Client: What is the target?

Consultant: A protein from the archaeal class Thermoprotei that contains an AsnC/Lrp transcription regulator ligand-binding domain. The binder is a nanobody. Every structure and binding effect we discuss is computed, not measured.

Client: Here is the target sequence: MRARKMVKGYILVSTKPGKEYEVASEIMKIPFVSDVDVTYGLWDIVVRVEAPSLSDLDKIISNIRTLKFIEQTATLISQEMS

And the starting nanobody, numbered sequentially rather than by an antibody scheme: QVQLQESGGGLVQPGGSLRLSCAASGDTSSIELKGWYRQSPGKQRELVATINRDGIILHVYSVKGRFTISRENAKNAWYLQMNSLKPEDTGVYYCHAEFIDGDSSWGQGTQVTVSS

Computed backbone of the complex, before any changes:
Amino acid sequence: MRARKMVKGYILVSTKPGKEYEVASEIMKIPFVSDVDVTYGLWDIVVRVEAPSLSDLDKIISNIRTLKFIEQTATLISQEMS
Amino acid sequence: QVQLQESGGGLVQPGGSLRLSCAASGDTSSIELKGWYRQSPGKQRELVATINRDGIILHVYSVKGRFTISRENAKNAWYLQMNSLKPEDTGVYYCHAEFIDGDSSWGQGTQVTVSS
């Protein structure tokens, strides 16, 4: 059987200053998160996701948005390359 | 839920190494995050490193490259390898388990002192 095709994406997160690791730890509990990196710059956390569907990706985004100390999020969805 | 017990702390010279161990007993099946926190003199307890059930690892910036969290699921144990120790790493180190429901368990703490 073929492996199921996954939606790959990145969720960029900004948090209340000083709460980056608290927020990152909560994100690590969300299904389909494949990496969490705390960064310098405009965004505080980069979350890599590999979800079975766009619907599951929407659930990940919603879960992140409900966490304490979230200020902004932005989502980038990977395109397939031929 | 679970009981956690740390070992491996002690006195070490700057530049030295220590390996902390956390042994968990009880039902570990609902642990979502396994981690290490520390409390330095005059400061609040802070995250050092954590690993989730899928093996994704997060280290705080101040220890990145020097400390490594690891686990042995068959032994219900996780570890903190601490290399290139500095005086500012001095403190009480706690192992930590966070469950799916958000509850936590903490060890009693083990002292790490980095002094010449």

Where does it sit?

Consultant: On a target helix carrying Tyr21, Ala24, Ser25, Met28 and Lys29, and on the adjoining loop and strand. The binder's CDR2 covers Met28, CDR1 meets Lys29, and framework residues lie against Tyr21. In CDR3, Glu98 forms a salt bridge with the target's Lys29, close to the like-charged Glu26.

Client: True or false: I57R is predicted to favor binding.

Consultant: True, and it becomes the running best. This CDR2 position only grazes the target's Met28, as isoleucine or arginine, so the contacts don't explain the gain.

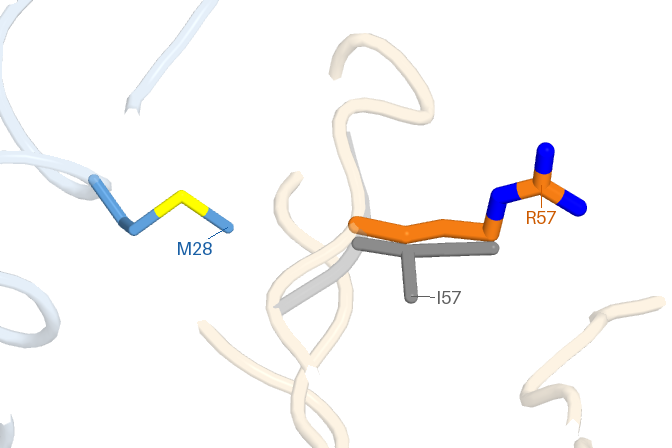
I57R beside the target's Met28, with the old side chain gray, the new one orange and target residues blue. In every panel, a dashed line is a polar contact in that particular model; some don't hold up in repeat predictions, and the text doesn't count them.

Client: What is the impact of I51N/I56A/L58I?

Consultant: Predicted binding strength falls sharply. All are in CDR2. Asn51 still grazes the target's Met28, Ala56 keeps Met28 and Ser34, and Ile58 adds Ser25 and Val36 to leucine's contacts. The binder's Arg57 and His59 even gain hydrogen bonds to the target strand. More contacts evidently need not mean a better fit, and no one substitution can be blamed.

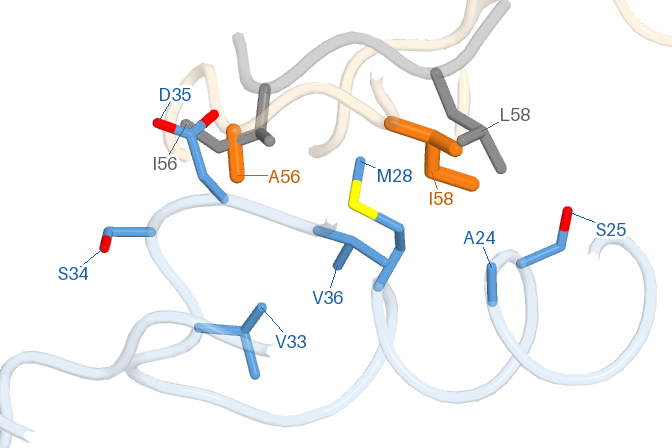
L58I and I56A with the target's Ala24, Ser25, Met28, Ser34 and Val36.

Client: Quick check on E32K/I56V/S104Q: gain, loss or wash?

Consultant: A predicted wash, so the running best stays. Lys32 in CDR1 lies against the target's Lys29 as glutamate did, Val56 keeps Met28 and Ser34, and position 104 in CDR3 makes no lasting contact either way. Opposing effects could be cancelling.

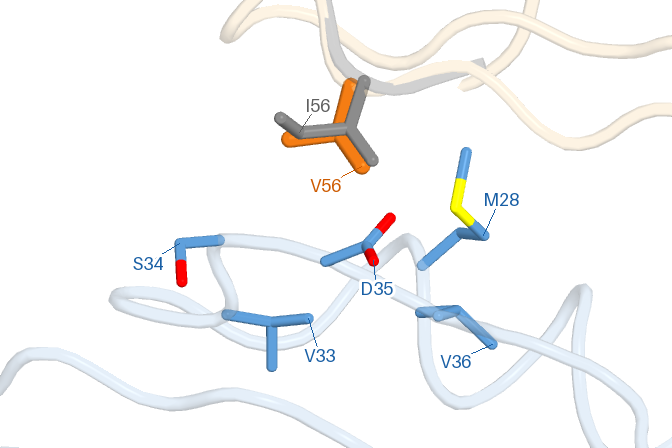
I56V with the target's Met28 and Val33 through Val36.

Client: Does the binder do better with I51F/N52L/I56T?

Consultant: No, it is predicted to bind far worse, with no reliable placement on the target. Leucine cannot make the side-chain hydrogen bond that the binder's Asn52 offers the backbone of the target's Met28. That may matter, but Phe51 also adds bulk and Thr56 puts a hydroxyl at a hydrophobic contact.

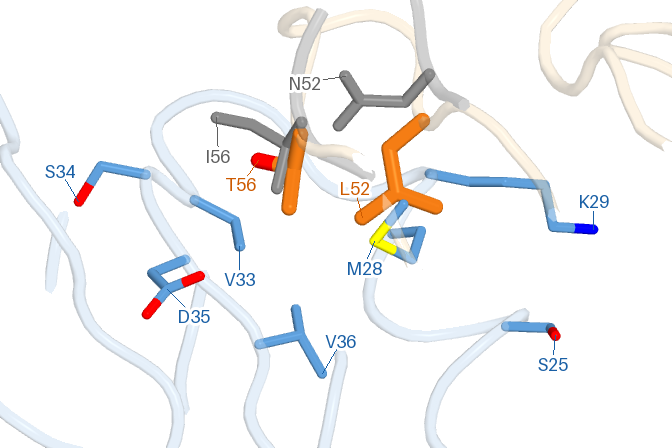
I56T and N52L, overlaid on the earlier pose, with the target's Met28, Lys29 and Ser34.

Client: Does binding survive D54W intact?

Consultant: Yes, predicted binding is about unchanged, and the variant is not kept. Asp54 in CDR2 has no stable contact, whereas tryptophan rests on the target's loop residues Ile30 and Pro31. That nonpolar pairing brings no clear benefit here.

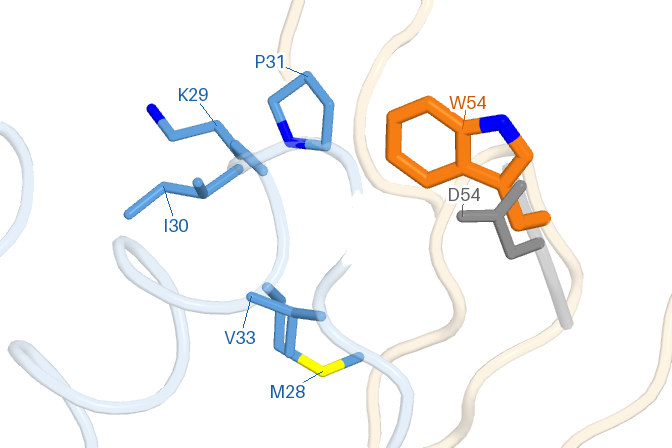
D54W with the target's Ile30, Pro31 and neighboring residues.

Client: True or false: I56P would favor binding.

Consultant: False; it is expected to disfavor it. Proline keeps the target's Met28 but loses Ser34. The binder's Asn52 also stops packing against Met28 while Thr50 starts, suggesting that proline's constrained backbone reshapes the loop.

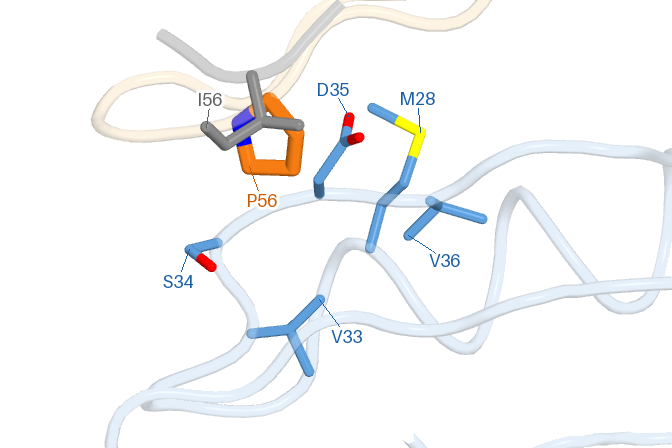
I56P with the target's Met28 and Val33 through Val36.

Client: What does I56V do by itself?

Consultant: Predicted binding strength increases, and it joins Arg57 in the running best. Valine touches the target's Met28 and Ser34 just as isoleucine does. It stays branched and hydrophobic with one carbon fewer, but the contacts show no reason for the gain.

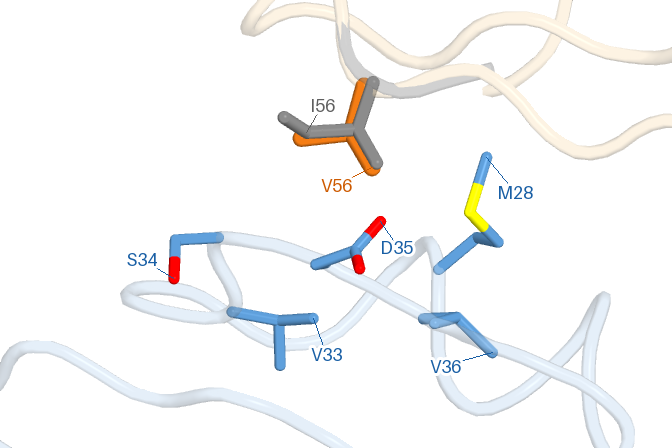
I56V with the target's Met28, Ser34 and nearby strand residues.

Client: N52I: gain, loss or wash?

Consultant: A large predicted loss, leaving no dependable pose. Asn52 both lies against the target's Met28 and hydrogen-bonds to its backbone. Isoleucine can only pack, which probably leaves that backbone group without a partner.

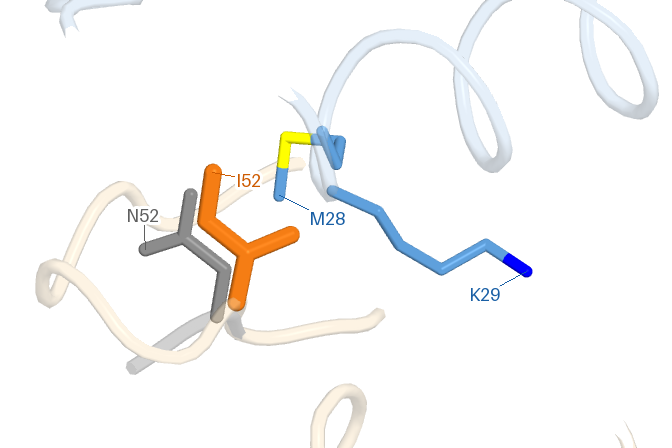
N52I, overlaid on the earlier pose, with the target's Met28 and Lys29.

Client: Is binding better with L33I/I51V/L58A?

Consultant: No, the prediction is much worse, and the complex is uncertain. In the running best, Leu33 in CDR1 meets the target's Ser25 and Lys29, Ile51 brushes Met28, and Leu58 spans Tyr21, Ala24 and Met28. Alanine would cover much less of that helix face, though the substitutions can't be separated here.

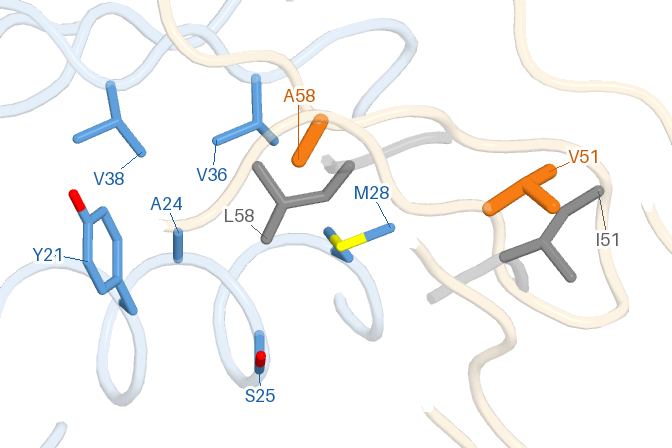
L58A and I51V with the target's Tyr21, Ala24, Met28 and Val36.

Client: Does binding come through N52D intact?

Consultant: No, it weakens greatly in the prediction, with no trustworthy pose. Aspartate has nearly asparagine's shape, but it is charged and lacks the amide NH2. The likely inference is that the backbone of the target's Met28 needs a hydrogen-bond donor here.

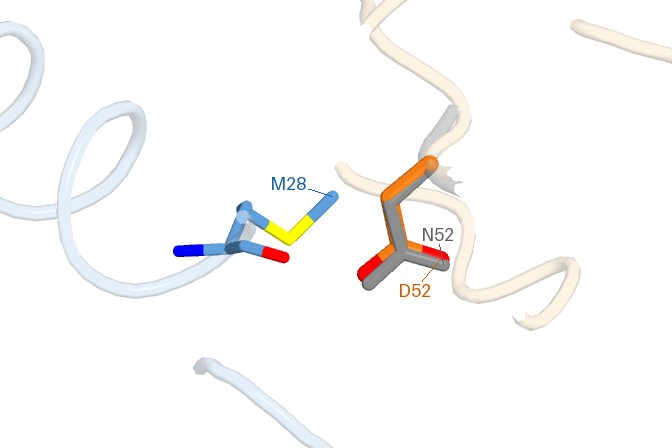
N52D, overlaid on the earlier pose, with the target's Met28.

Client: True or false: L33I alone would favor binding.

Consultant: False; it is predicted to disfavor it strongly. Isoleucine keeps the target's Lys29 but no longer reaches Ser25. The two side chains are equally large and similarly hydrophobic, so branching next to the backbone may be the poor fit.

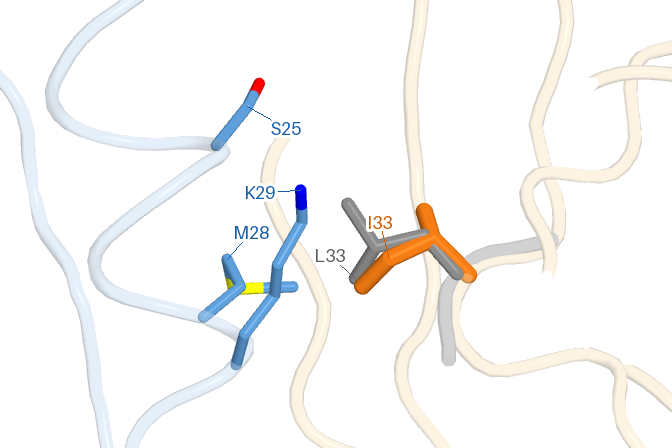
L33I with the target's Ser25, Met28 and Lys29.

Client: How does E32M/D54W/S104Q affect binding strength?

Consultant: The computed strength increases, and all three enter the running best. Met32 lies against the target's Lys29, where it could suit lysine's hydrocarbon stem. Trp54 again covers Ile30 and Pro31, and Gln104 has no lasting contact. D54W alone made little difference earlier, and the others are not isolated, so the credit goes to the combination.

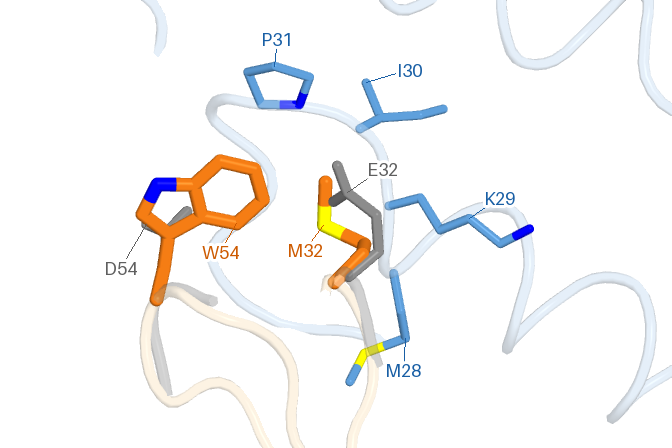
D54W and E32M with the target's Met28, Lys29, Ile30 and Pro31.

Client: And N52Y: gain, loss or wash?

Consultant: A heavy predicted loss, with no settled pose. Tyrosine can donate a hydrogen bond, but from the far end of a bulky ring. It probably cannot reach the backbone of the target's Met28 the way compact asparagine does.

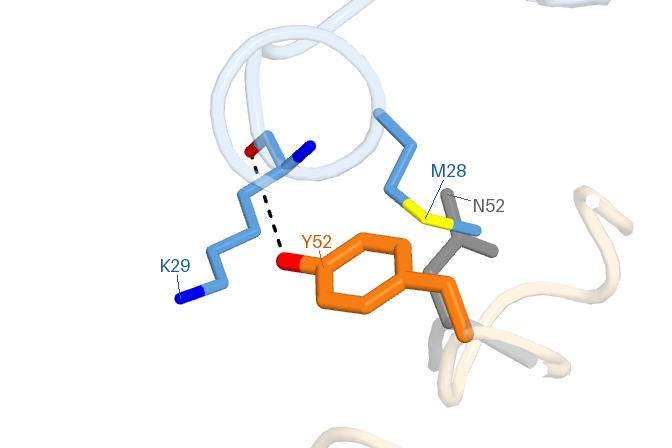
N52Y with the target's Met28 and Lys29.

Client: Does the binder bind better with V56I?

Consultant: No, about the same by prediction, so valine stays. Isoleucine keeps the target's Met28 and Ser34, while the binder's framework Tyr61 loses contact with the target's Tyr40. Valine's earlier advantage doesn't show in this background, so both look acceptable.

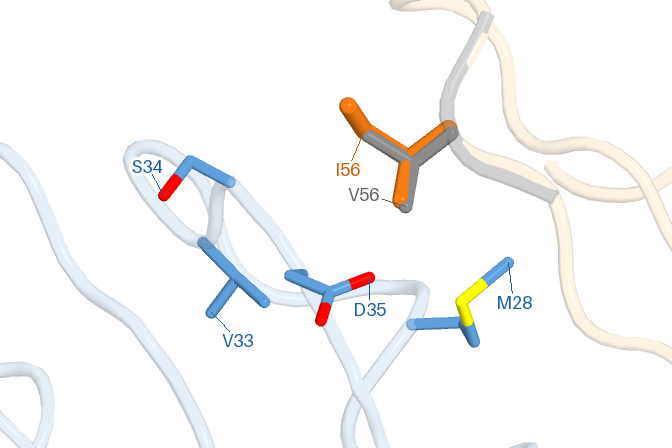
V56I with the target's Met28, Val33, Ser34 and Asp35.

Client: Does binding survive V56D?

Consultant: No, it is expected to weaken severely, and the pose becomes unreliable. A carboxylate replaces a nonpolar group against the target's Met28 and Ser34. Burying that charge, with the target's Asp35 nearby, is probably costly.

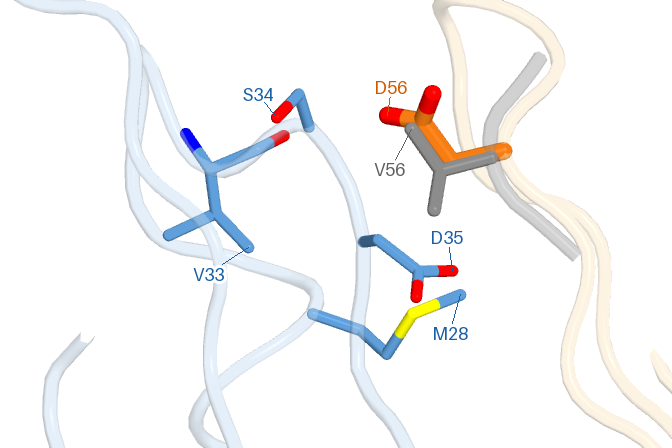
V56D, overlaid on the earlier pose, with the target's Met28, Ser34 and Asp35.

Client: True or false: L33T/L58F/H59N would favor binding.

Consultant: False; predicted binding is far poorer, without a credible pose. In the running best, Leu33 touches the target's Lys29, Leu58 fits against Tyr21, Ala24 and Met28, and His59 skims Tyr21. Threonine branches early, like the isoleucine tried at 33, and phenylalanine may crowd the helix, but the cause isn't isolated.

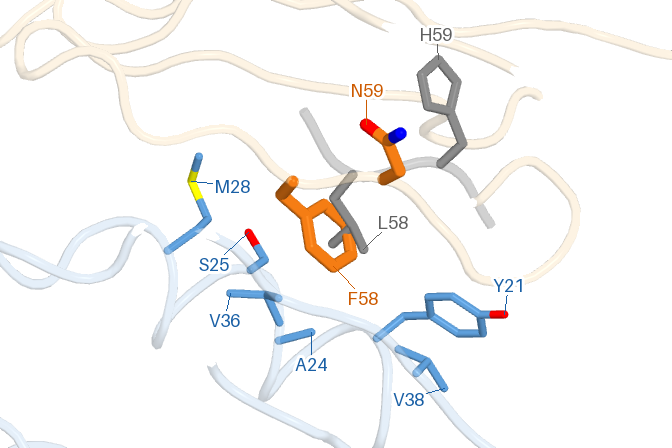
L58F and H59N with the target's Tyr21, Ala24, Met28 and Val36.

Client: What is the impact of L58R?

Consultant: Modelled binding strength drops steeply, and no convincing pose remains. Leucine lies on the largely nonpolar patch of the target's Tyr21, Ala24 and Met28. Arginine's length and charge probably suit it badly.

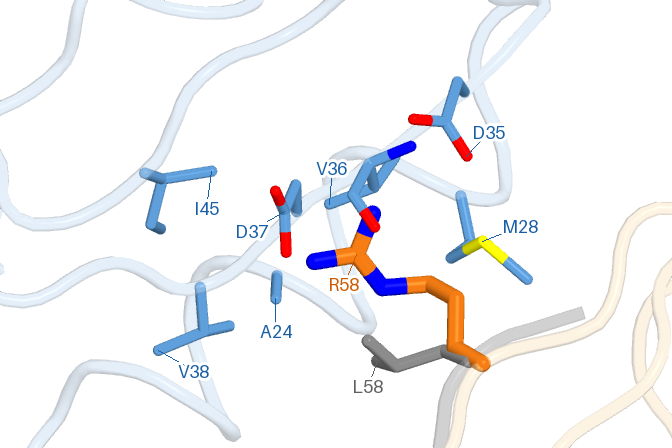
L58R, overlaid on the earlier pose, with the target's Ala24, Met28 and Asp35 through Val38.

Client: V56G/L58A/E98R: gain, loss or wash?

Consultant: A large predicted loss, with the placement unresolved. Gly56 and Ala58 strip away hydrophobic bulk around the target's Met28. Arg98 could pair with the target's Glu26, but gives up the salt bridge to Lys29 and sets a positive charge beside it. Any of these may contribute.

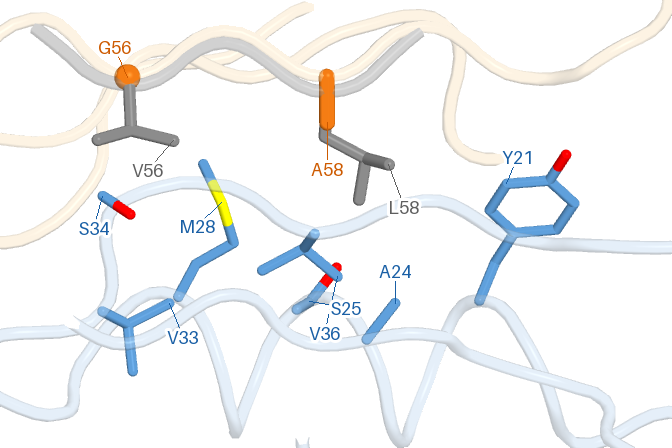
L58A and V56G, overlaid on the earlier pose, with the target's Tyr21, Ala24, Met28 and Ser34.

Client: Which design is best overall?

Consultant: The one carrying E32M/D54W/I56V/I57R/S104Q: QVQLQESGGGLVQPGGSLRLSCAASGDTSSIMLKGWYRQSPGKQRELVATINRWGVRLHVYSVKGRFTISRENAKNAWYLQMNSLKPEDTGVYYCHAEFIDGDQSWGQGTQVTVSS

It is predicted to bind far better than the start, with a confidently modelled interface that also includes a salt bridge from the binder's framework Lys64 to the target's Asp37.

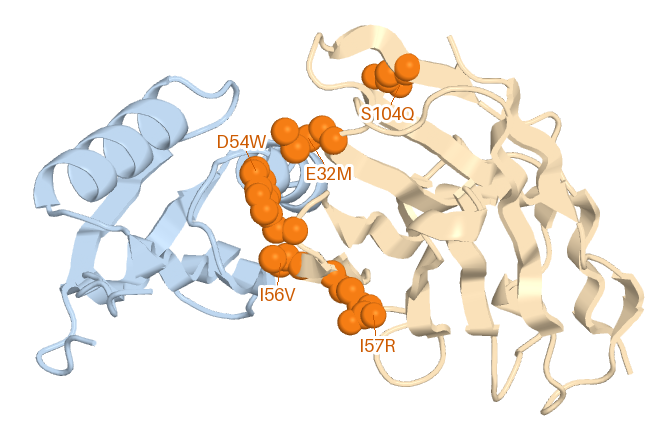
The final complex, with the target pale blue, the binder pale orange and side chains that differ from the start as orange spheres.

Client: So what does this target want from a binder?

Consultant: The predictions favor a close CDR2 fit around the target's Met28. That means Asn52 for the backbone hydrogen bond, valine or isoleucine at 56, and Leu58 across Tyr21, Ala24 and Met28. They also favor Leu33 against the target's Lys29. Arg57 helps for unclear reasons, and Met32, Trp54 and Gln104 are supported as a set. The best design retains Leu47, Val60 and Tyr61 at the target's Tyr21, and Glu98 at its Lys29, though none is tested alone.

The predictions argue against replacing Asn52, even with aspartate, against proline or aspartate at 56, against arginine at 58, and against isoleucine at 33. Added contacts alone are no guide to better predicted binding.